# Substitutions in a minibinder against Ribonuclease VapC

The target was Ribonuclease VapC: MVIDTSAIVAIAFNEPEAETYEQKVVDAPRRFISAATVLELAIVIEARLGEAGAAELDLWLHKAGVEIVAVDADQIAVARRAWRSYGKGRHPAGLNYGDCFSYALSKSRSEPLLYKGDDFTRTDIAAA

The starting minibinder was: MSPKIKRKFALKNFILRYLEKRVAKDKAEAPSPDDLTEEQREEIEWFKRFAAEVEREMAEAVRAEQ

Predicted starting complex, target first:
């Protein structure tokens, strides 16, 4: 599975979906996250929980064996097509900048995406 | 527990919930308790130490609010 920012935020702040997402993360054979998504998460978590929270995110990524995937040119080609097809102001799916990295990794690895809400429901991405 | 303490420990409790489910899954999938790998046994021991540390820290935080 690929993990989007929205799923980890839901877990970390104990939103209603947290338990379901936690179970899906545990049950997945492999877990991937874009390096761009890690930076987004670190910024969001540090803003709410300080530097200690960001360090705890790093600890969890390590203990859960989440593979951090570098953004490469093939992923950027996929991300650009995703923005063209589903981007905010272009399509009802309304993908933002961060969403495009999660989408691109999910497509490039042929892995379902774990996300909260409607961020990807109007795209061709398989939900985890 | 106060909202301040819940926020302070949110990610540590997330780590604990994840590891508890992972350890339960590993134990359920092993043919017997003696068939856990060395890596799995080390993770269980790490999990126990981390849980004890978090419990101690949370207890201290609760006392400090009283």
């Amino acid at each position: 599975m690929v993990i989007d920012t929205s799923a980890i935020v839901a877990i970390a702040f104990n939103e209603p979906e947290a338990e379901t997402y936690e179970q899906k993360v545990v049950d997945a054979p492999r877990r991937f996250i874009s390096a761009a998504t890690v930076l987004e998460l670190a910024i969001v978590i540090e803003a709410r929980l300080g530097e200690a929270g960001a360090a705890e995110l790093d600890l969890w990524l390590h203990k859960a064996g989440v593979e951090i995937v570098a953004v490469d040119a093939d992923q950027i080609a996929v991300a650009r097509r995703a923005w063209r097809s589903y981007g905010k102001g272009r399509h009802p799916a309304g993908l933002n900048y961060g969403d495009c990295f999660s989408y691109a990794l999910s497509k490039s690895r042929s892995e379902p995406l774990l996300y909260k809400g409607d961020d990807f429901t109007r795209t061709d991405i398989a939900a985890a | 527990m106060s909202p301040k303490i819940k926020r302070k420990f949110a990610l540590k409790n997330f780590i604990l919930r994840y590891l508890e489910k992972r350890v339960a899954k590993d134990k359920a999938e092993a043919p017997s308790p003696d068939d856990l790998t060395e890596e799995q046994r080390e993770e269980i021991e790490w999990f126990k130490r981390f849980a004890a540390e978090v419990e101690r820290e949370m207890a201290e935080a609760v006392r400090a609010e009283q």

All structures and binding effects described here were predicted computationally, and none is an experimental finding.

## Binder positions near target Val26 and Lys63

The first mutant carried Arg22Trp in helix 1 of the binder, where the arginine had no consistent contact with the target. The substitution lowered predicted affinity relative to the starting design, which was retained. The tryptophan only grazed target Val26 and Arg31, so it probably left a large nonpolar ring exposed in a place better suited to a charged side chain.

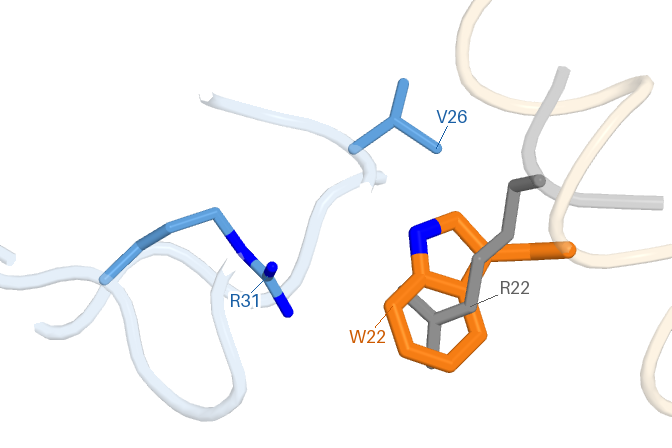
Binder Arg22Trp with target Val26 and Arg31, showing the old side chain in gray, the new one in orange and target residues in blue. The close-ups each come from a single predicted structure, whose polar contacts are dashed; a bond that most other predictions lack is treated as absent in the text.

Trp46Asp, in helix 2, replaced a tryptophan that lay against target Leu59 and Lys63. Predicted binding held about steady, and the substitution was not carried forward. Asp46 formed a salt bridge with target Lys63, while binder Glu43 lost its own bridge to that lysine. Binder Phe14, Arg17 and Lys21 also gained contacts along helix 1, so gains and losses may have roughly cancelled.

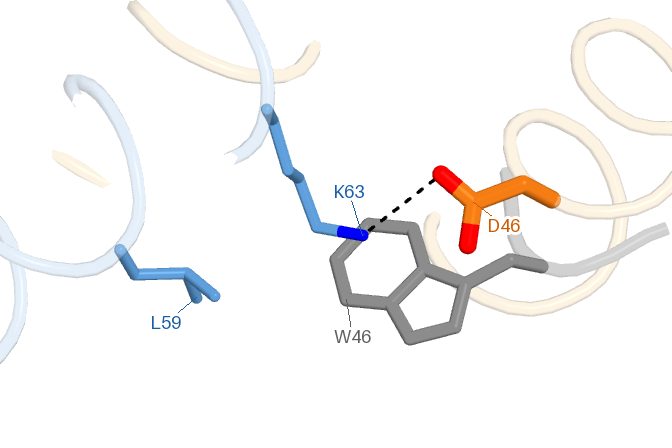
Binder Trp46Asp beside target Leu59 and Lys63.

Tyr18Trp enlarged an aromatic residue of helix 1 that rested on target Ala64. It amounted to a neutral change for modelled binding, and the starting design remained the best so far. Trp18 touched target Lys63 as well as Ala64, which suggested that the site had room for a larger ring but offered little reward for it.

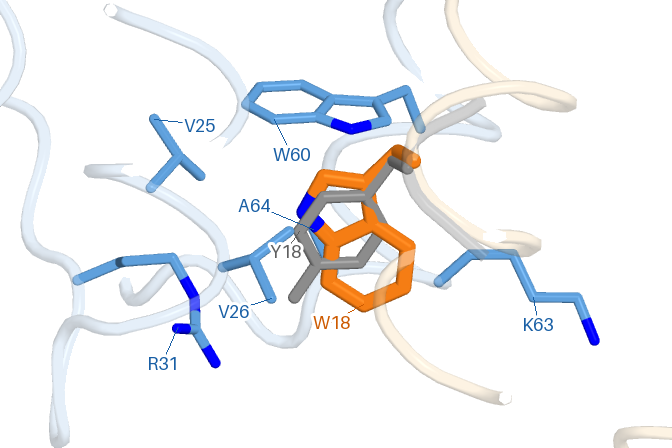
Binder Tyr18Trp with target Val25, Val26, Arg31, Trp60, Lys63 and Ala64.

## The binding face of helix 1 and the adjoining helix 2

Leu11Ile exchanged a helix 1 leucine, in contact with target Ala12 and Glu56, for its isomer. This mutant was predicted to be a far stronger binder than the starting design and became the best design so far.

Binder Ile11 kept the leucine's partners and also reached target Ile45, Leu49 and Gly53. Elsewhere, binder Arg7 settled against target Leu49, binder Arg17 formed a hydrogen bond to the backbone of target Ile11, and binder Lys21 gained a salt bridge with target Glu19. Isoleucine branches closer to the backbone than leucine does, and that shape probably fitted this largely nonpolar patch more closely, helping the rest of the helix to seat.

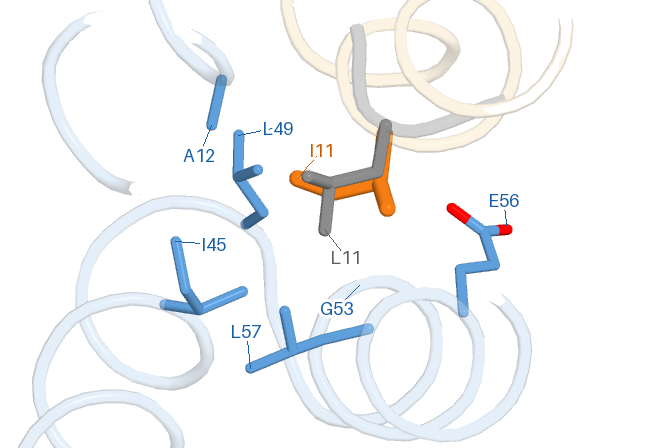
Binder Leu11Ile among target Ala12, Ile45, Leu49, Gly53, Glu56 and Leu57.

On the Leu11Ile background, Lys21Tyr replaced a helix 1 lysine that formed salt bridges with target Glu19 and Glu22 and lay along Glu22, Gln23 and Val26. With the tyrosine installed, the design was predicted to be a far inferior binder and was set aside. The mutant could not be placed reliably on the target, so its contacts were unknown. A rigid, bulky ring may have been hard to accommodate where a flexible chain had been.

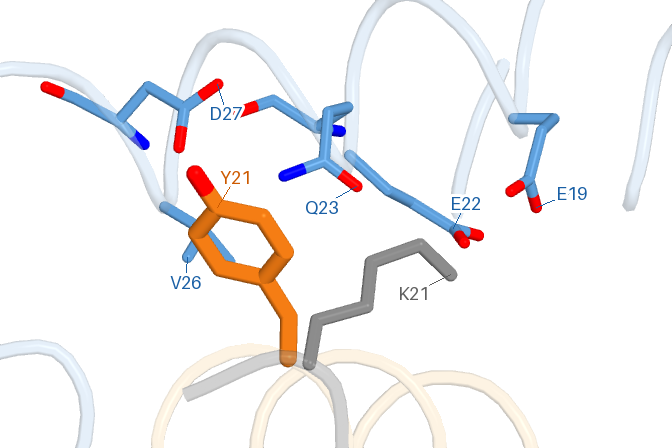
Binder Lys21Tyr, superimposed on the earlier design's pose, with target Glu19, Glu22, Gln23, Val26 and Asp27.

Ile15Tyr altered a helix 1 residue that sat against target Leu59 and Trp60. The substitution sharply lowered predicted affinity, and Ile15 was kept. The tyrosine retained those partners and added target Lys63, and binder Arg17 reached target Asn14. However, binder Phe14 lost target Ile8, binder Lys21 lost target Val26, and the salt bridge from binder Glu43 to target Lys63 disappeared. The larger side chain probably disturbed the fit of its neighbors.

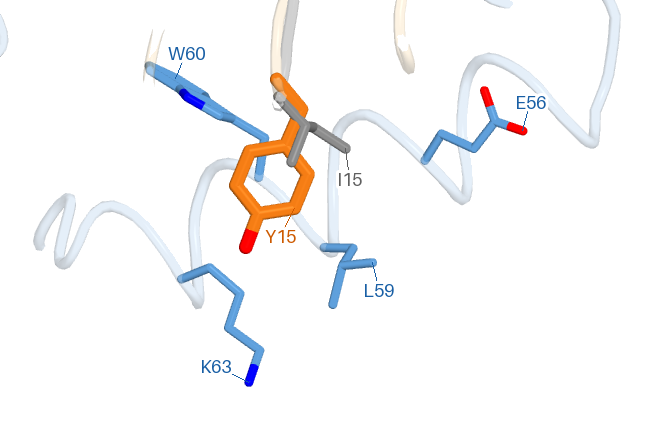
Binder Ile15Tyr with target Glu56, Leu59, Trp60 and Lys63.

Ile15Trp put a still larger ring in place of the same isoleucine, next to target Leu59 and Trp60. Computed binding worsened greatly, and the Leu11Ile design stayed in place. Trp15 also extended to target Lys63, and binder Ile11 gained target Leu57. The contact of binder Phe14 with target Ile8 and the salt bridge of binder Glu43 were again lost, and binder Trp46 parted from target Leu59. Together, the two aromatic mutants suggested that space at position 15 was limited.

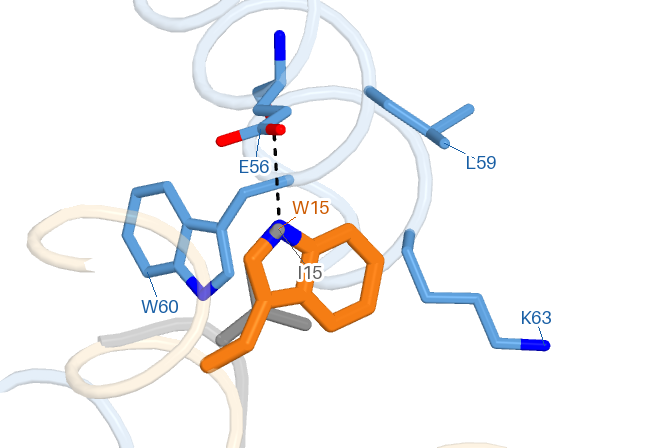
Binder Ile15Trp with target Glu56, Leu59, Trp60 and Lys63.

Trp46Asp was next applied to the Leu11Ile design, again removing the ring that covered target Leu59 and Lys63. Here it amounted to a large downgrade in predicted binding and was not kept. As before, Asp46 displaced binder Glu43 as the salt bridge partner of target Lys63. Binder Leu19 also came against that lysine, while binder Phe14 lost target Ile8. The local changes resembled those in the starting background and did not explain the different outcome, although a better seated interface may have relied more on bulk at position 46.

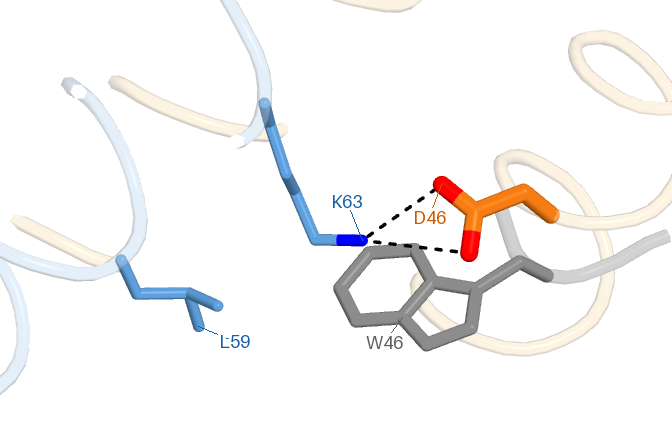
Binder Trp46Asp in the Leu11Ile background, beside target Leu59 and Lys63.

Arg17Pro removed a helix 1 arginine that lay against target Glu22, formed a salt bridge with it and donated a hydrogen bond to the backbone of target Ile11. The mutant was modelled as a far weaker binder than the best design so far and was dropped. No dependable bound arrangement was obtained. Proline cannot make the arginine's polar interactions and tends to break helices, and either effect could have contributed.

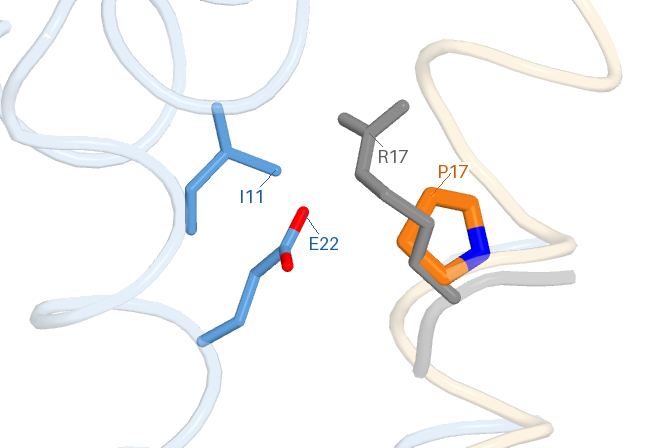
Binder Arg17Pro with target Ile11 and Glu22.

Phe14Met replaced a helix 1 ring lodged among target Ile8, Ile11, Ala12 and Trp60. With methionine in place, the design was predicted to be a superior binder, and it became the best design so far, now carrying both Leu11Ile and Phe14Met.

Met14 kept target Ile11, Ala12 and Trp60 but not Ile8. Binder Tyr18 exchanged target Trp60 for Lys63, and binder Phe50 lost target Leu59. These contacts did not account for the gain, though a flexible nonpolar chain may have adapted to the site more easily than a ring. The result also suggested that losing target Ile8 had not, by itself, caused the earlier declines.

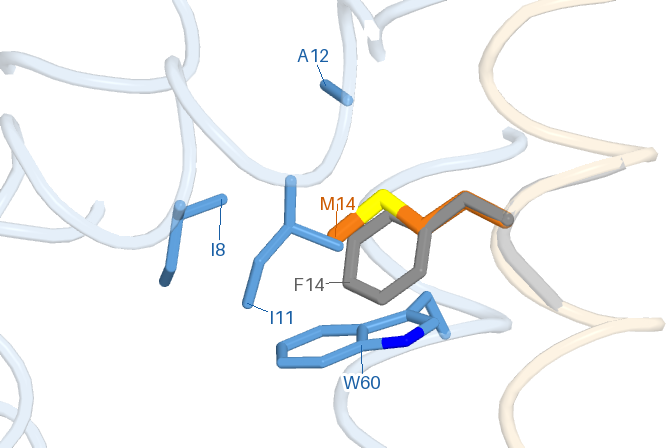
Binder Phe14Met among target Ile8, Ile11, Ala12 and Trp60.

## Charged and aromatic positions around the nonpolar center

Lys12Leu, made in the double mutant, changed a helix 1 lysine that both leaned on target Glu56 and formed a salt bridge with it. The substitution left predicted affinity essentially unchanged and was not adopted. Leu12 still touched Glu56, without the charge pairing. Binder Arg22 moved away from target Arg31 and hydrogen bonded to the backbone of target Lys63, while binder Lys25 and Trp46 lost target Asp27 and Leu59, respectively. The salt bridge may have contributed little, or these shifts may have offset its loss.

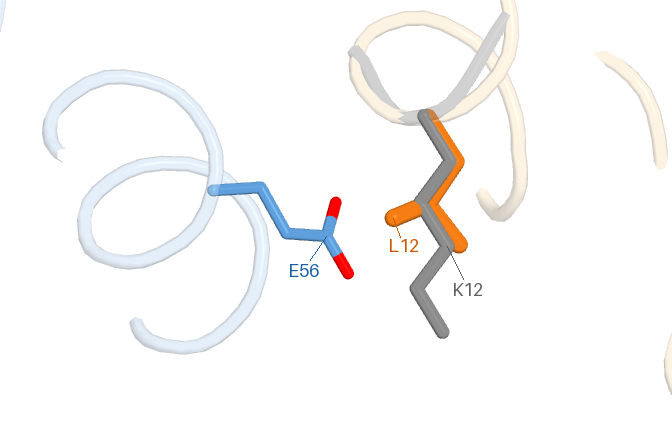
Binder Lys12Leu beside target Glu56.

Lys21Leu removed the charge that paired with target Glu19 and Glu22, from a side chain that also touched Gln23 and Val26. Modelled binding was about steady, so the lysine stayed. Leu21 remained against target Glu22 and Val26, and binder Lys25 lost target Asp27. The salt bridges thus appeared dispensable in this background, making size or shape a likelier explanation than lost charge for the Lys21Tyr result.

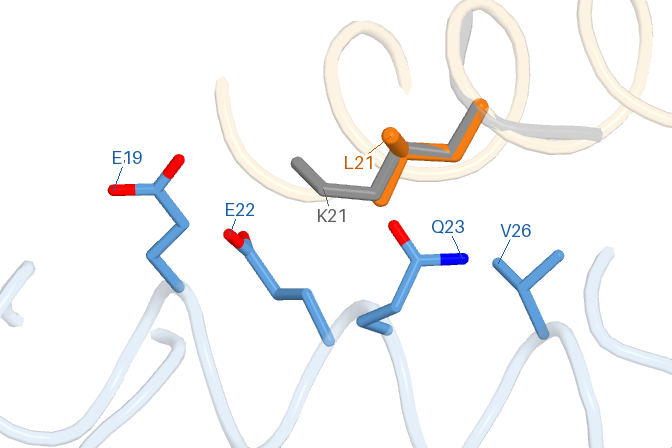
Binder Lys21Leu with target Glu19, Glu22, Gln23 and Val26.

Trp46Phe reduced the helix 2 ring that lay over target Leu59 and Lys63. This was a neutral change for predicted binding and was not carried forward. Phe46 contacted only Lys63, and binder Glu43 kept its salt bridge. Taken with Trp46Asp, this suggested that an aromatic ring along the target lysine's hydrocarbon chain mattered more than contact with Leu59, at least once Leu11Ile was present.

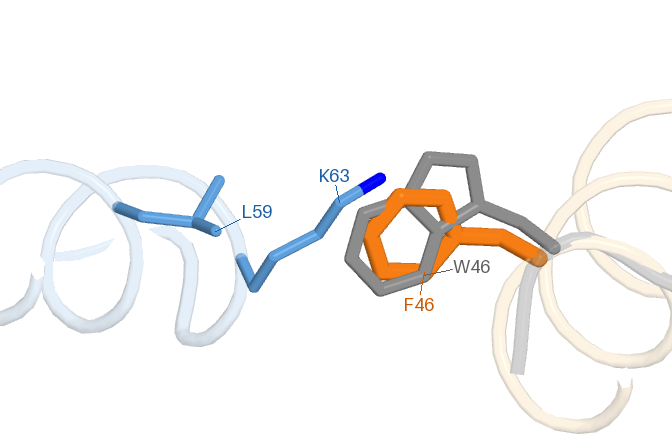
Binder Trp46Phe beside target Leu59 and Lys63.

Lys21Arg preserved the positive charge at the position that bridged target Glu19 and Glu22. The mutant was predicted to bind about as well as the best design so far, which was retained. Arg21 kept the salt bridge with target Glu22 and the contact with Val26, and it gave up Glu19 while forming a hydrogen bond to Gln23. Binder Lys25 again lost target Asp27. One polar interaction seemed to have been traded for another of similar worth.

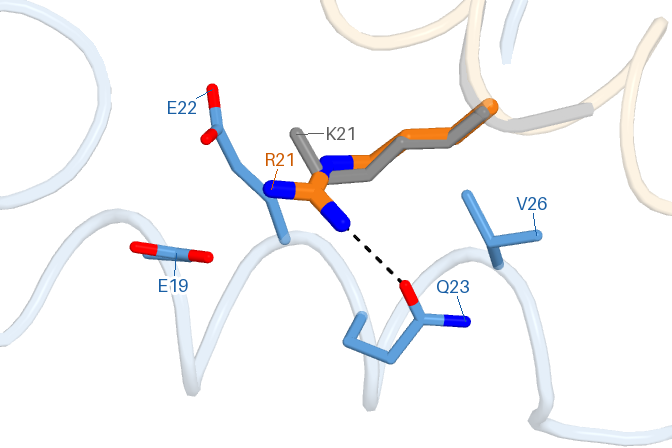
Binder Lys21Arg with target Glu19, Glu22, Gln23 and Val26.

Glu20Arg reversed the charge of a helix 1 residue that had no lasting contact with the target. With the arginine installed, the design was computed to be an equivalent binder, and Glu20 was kept. Arg20 likewise found no regular partner, although binder Arg17 gained target Asn14. The position probably faced solvent, where its charge had little influence.

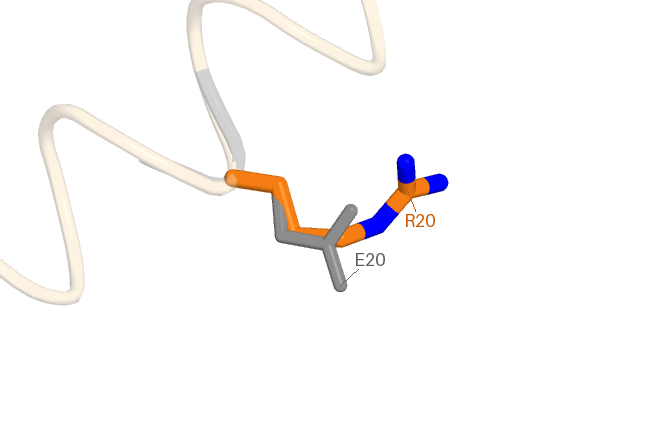
Binder Glu20Arg, with no target residue near enough to be drawn.

Tyr18Leu replaced the helix 1 tyrosine, which in this background touched target Val25, Val26, Lys63 and Ala64. The substitution left predicted affinity about the same and was not adopted. Leu18 kept target Lys63 and Ala64 and exchanged the valines for Trp60. Among other shifts, binder Arg22 hydrogen bonded to the backbone of target Lys63, while binder Ile11 lost target Ile45. As with Tyr18Trp, this surface seemed to accept sizeable hydrophobic side chains of different shapes.

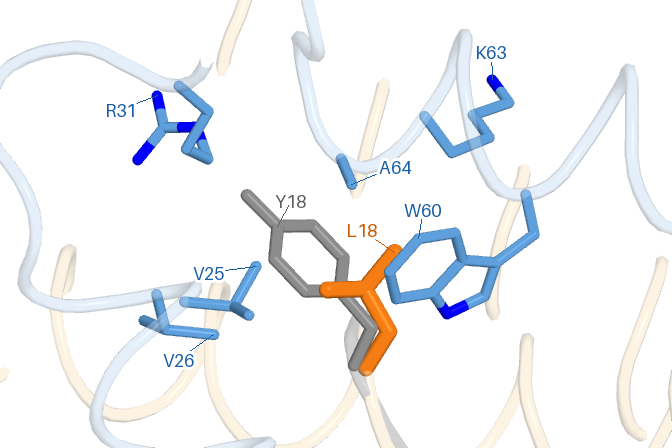
Binder Tyr18Leu with target Val25, Val26, Arg31, Trp60, Lys63 and Ala64.

## The interface as a whole

The best design overall combined Leu11Ile and Phe14Met. It was predicted to bind far more strongly than the starting design, and its interface was modelled with confidence.

Its sequence was: MSPKIKRKFAIKNMILRYLEKRVAKDKAEAPSPDDLTEEQREEIEWFKRFAAEVEREMAEAVRAEQ

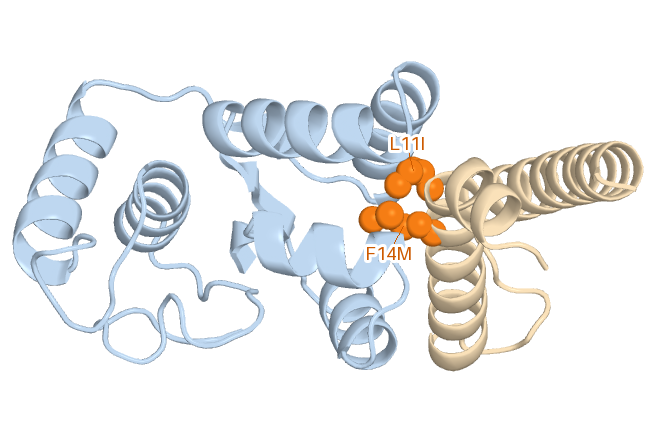
The final complex, with the target in pale blue, the binder in pale orange and the substituted side chains, Ile11 and Met14, as orange spheres.

The predictions favored a helix presenting closely fitting, nonaromatic hydrophobic side chains at binder positions 11, 14 and 15. Isoleucine was preferred to leucine at 11, where it reached target Ile45, Leu49 and Gly53. Methionine was preferred to phenylalanine at 14, against target Ile11, Ala12 and Trp60, and isoleucine to large rings at 15, against target Leu59 and Trp60.

Around this center, the predictions favored keeping binder Arg17, which engaged target Glu22 and the backbone of target Ile11, and an aromatic residue at binder position 46, which joined Glu43 in contacting target Lys63. Other binder positions were more permissive: 18 accepted tyrosine, tryptophan or leucine, 21 accepted lysine, arginine or leucine, 12 accepted lysine or leucine, and 20 accepted either charge. The changes to avoid, according to the predictions, were tyrosine or tryptophan at 15, proline at 17, tyrosine at 21, tryptophan at 22 and, once position 11 held isoleucine, aspartate at 46.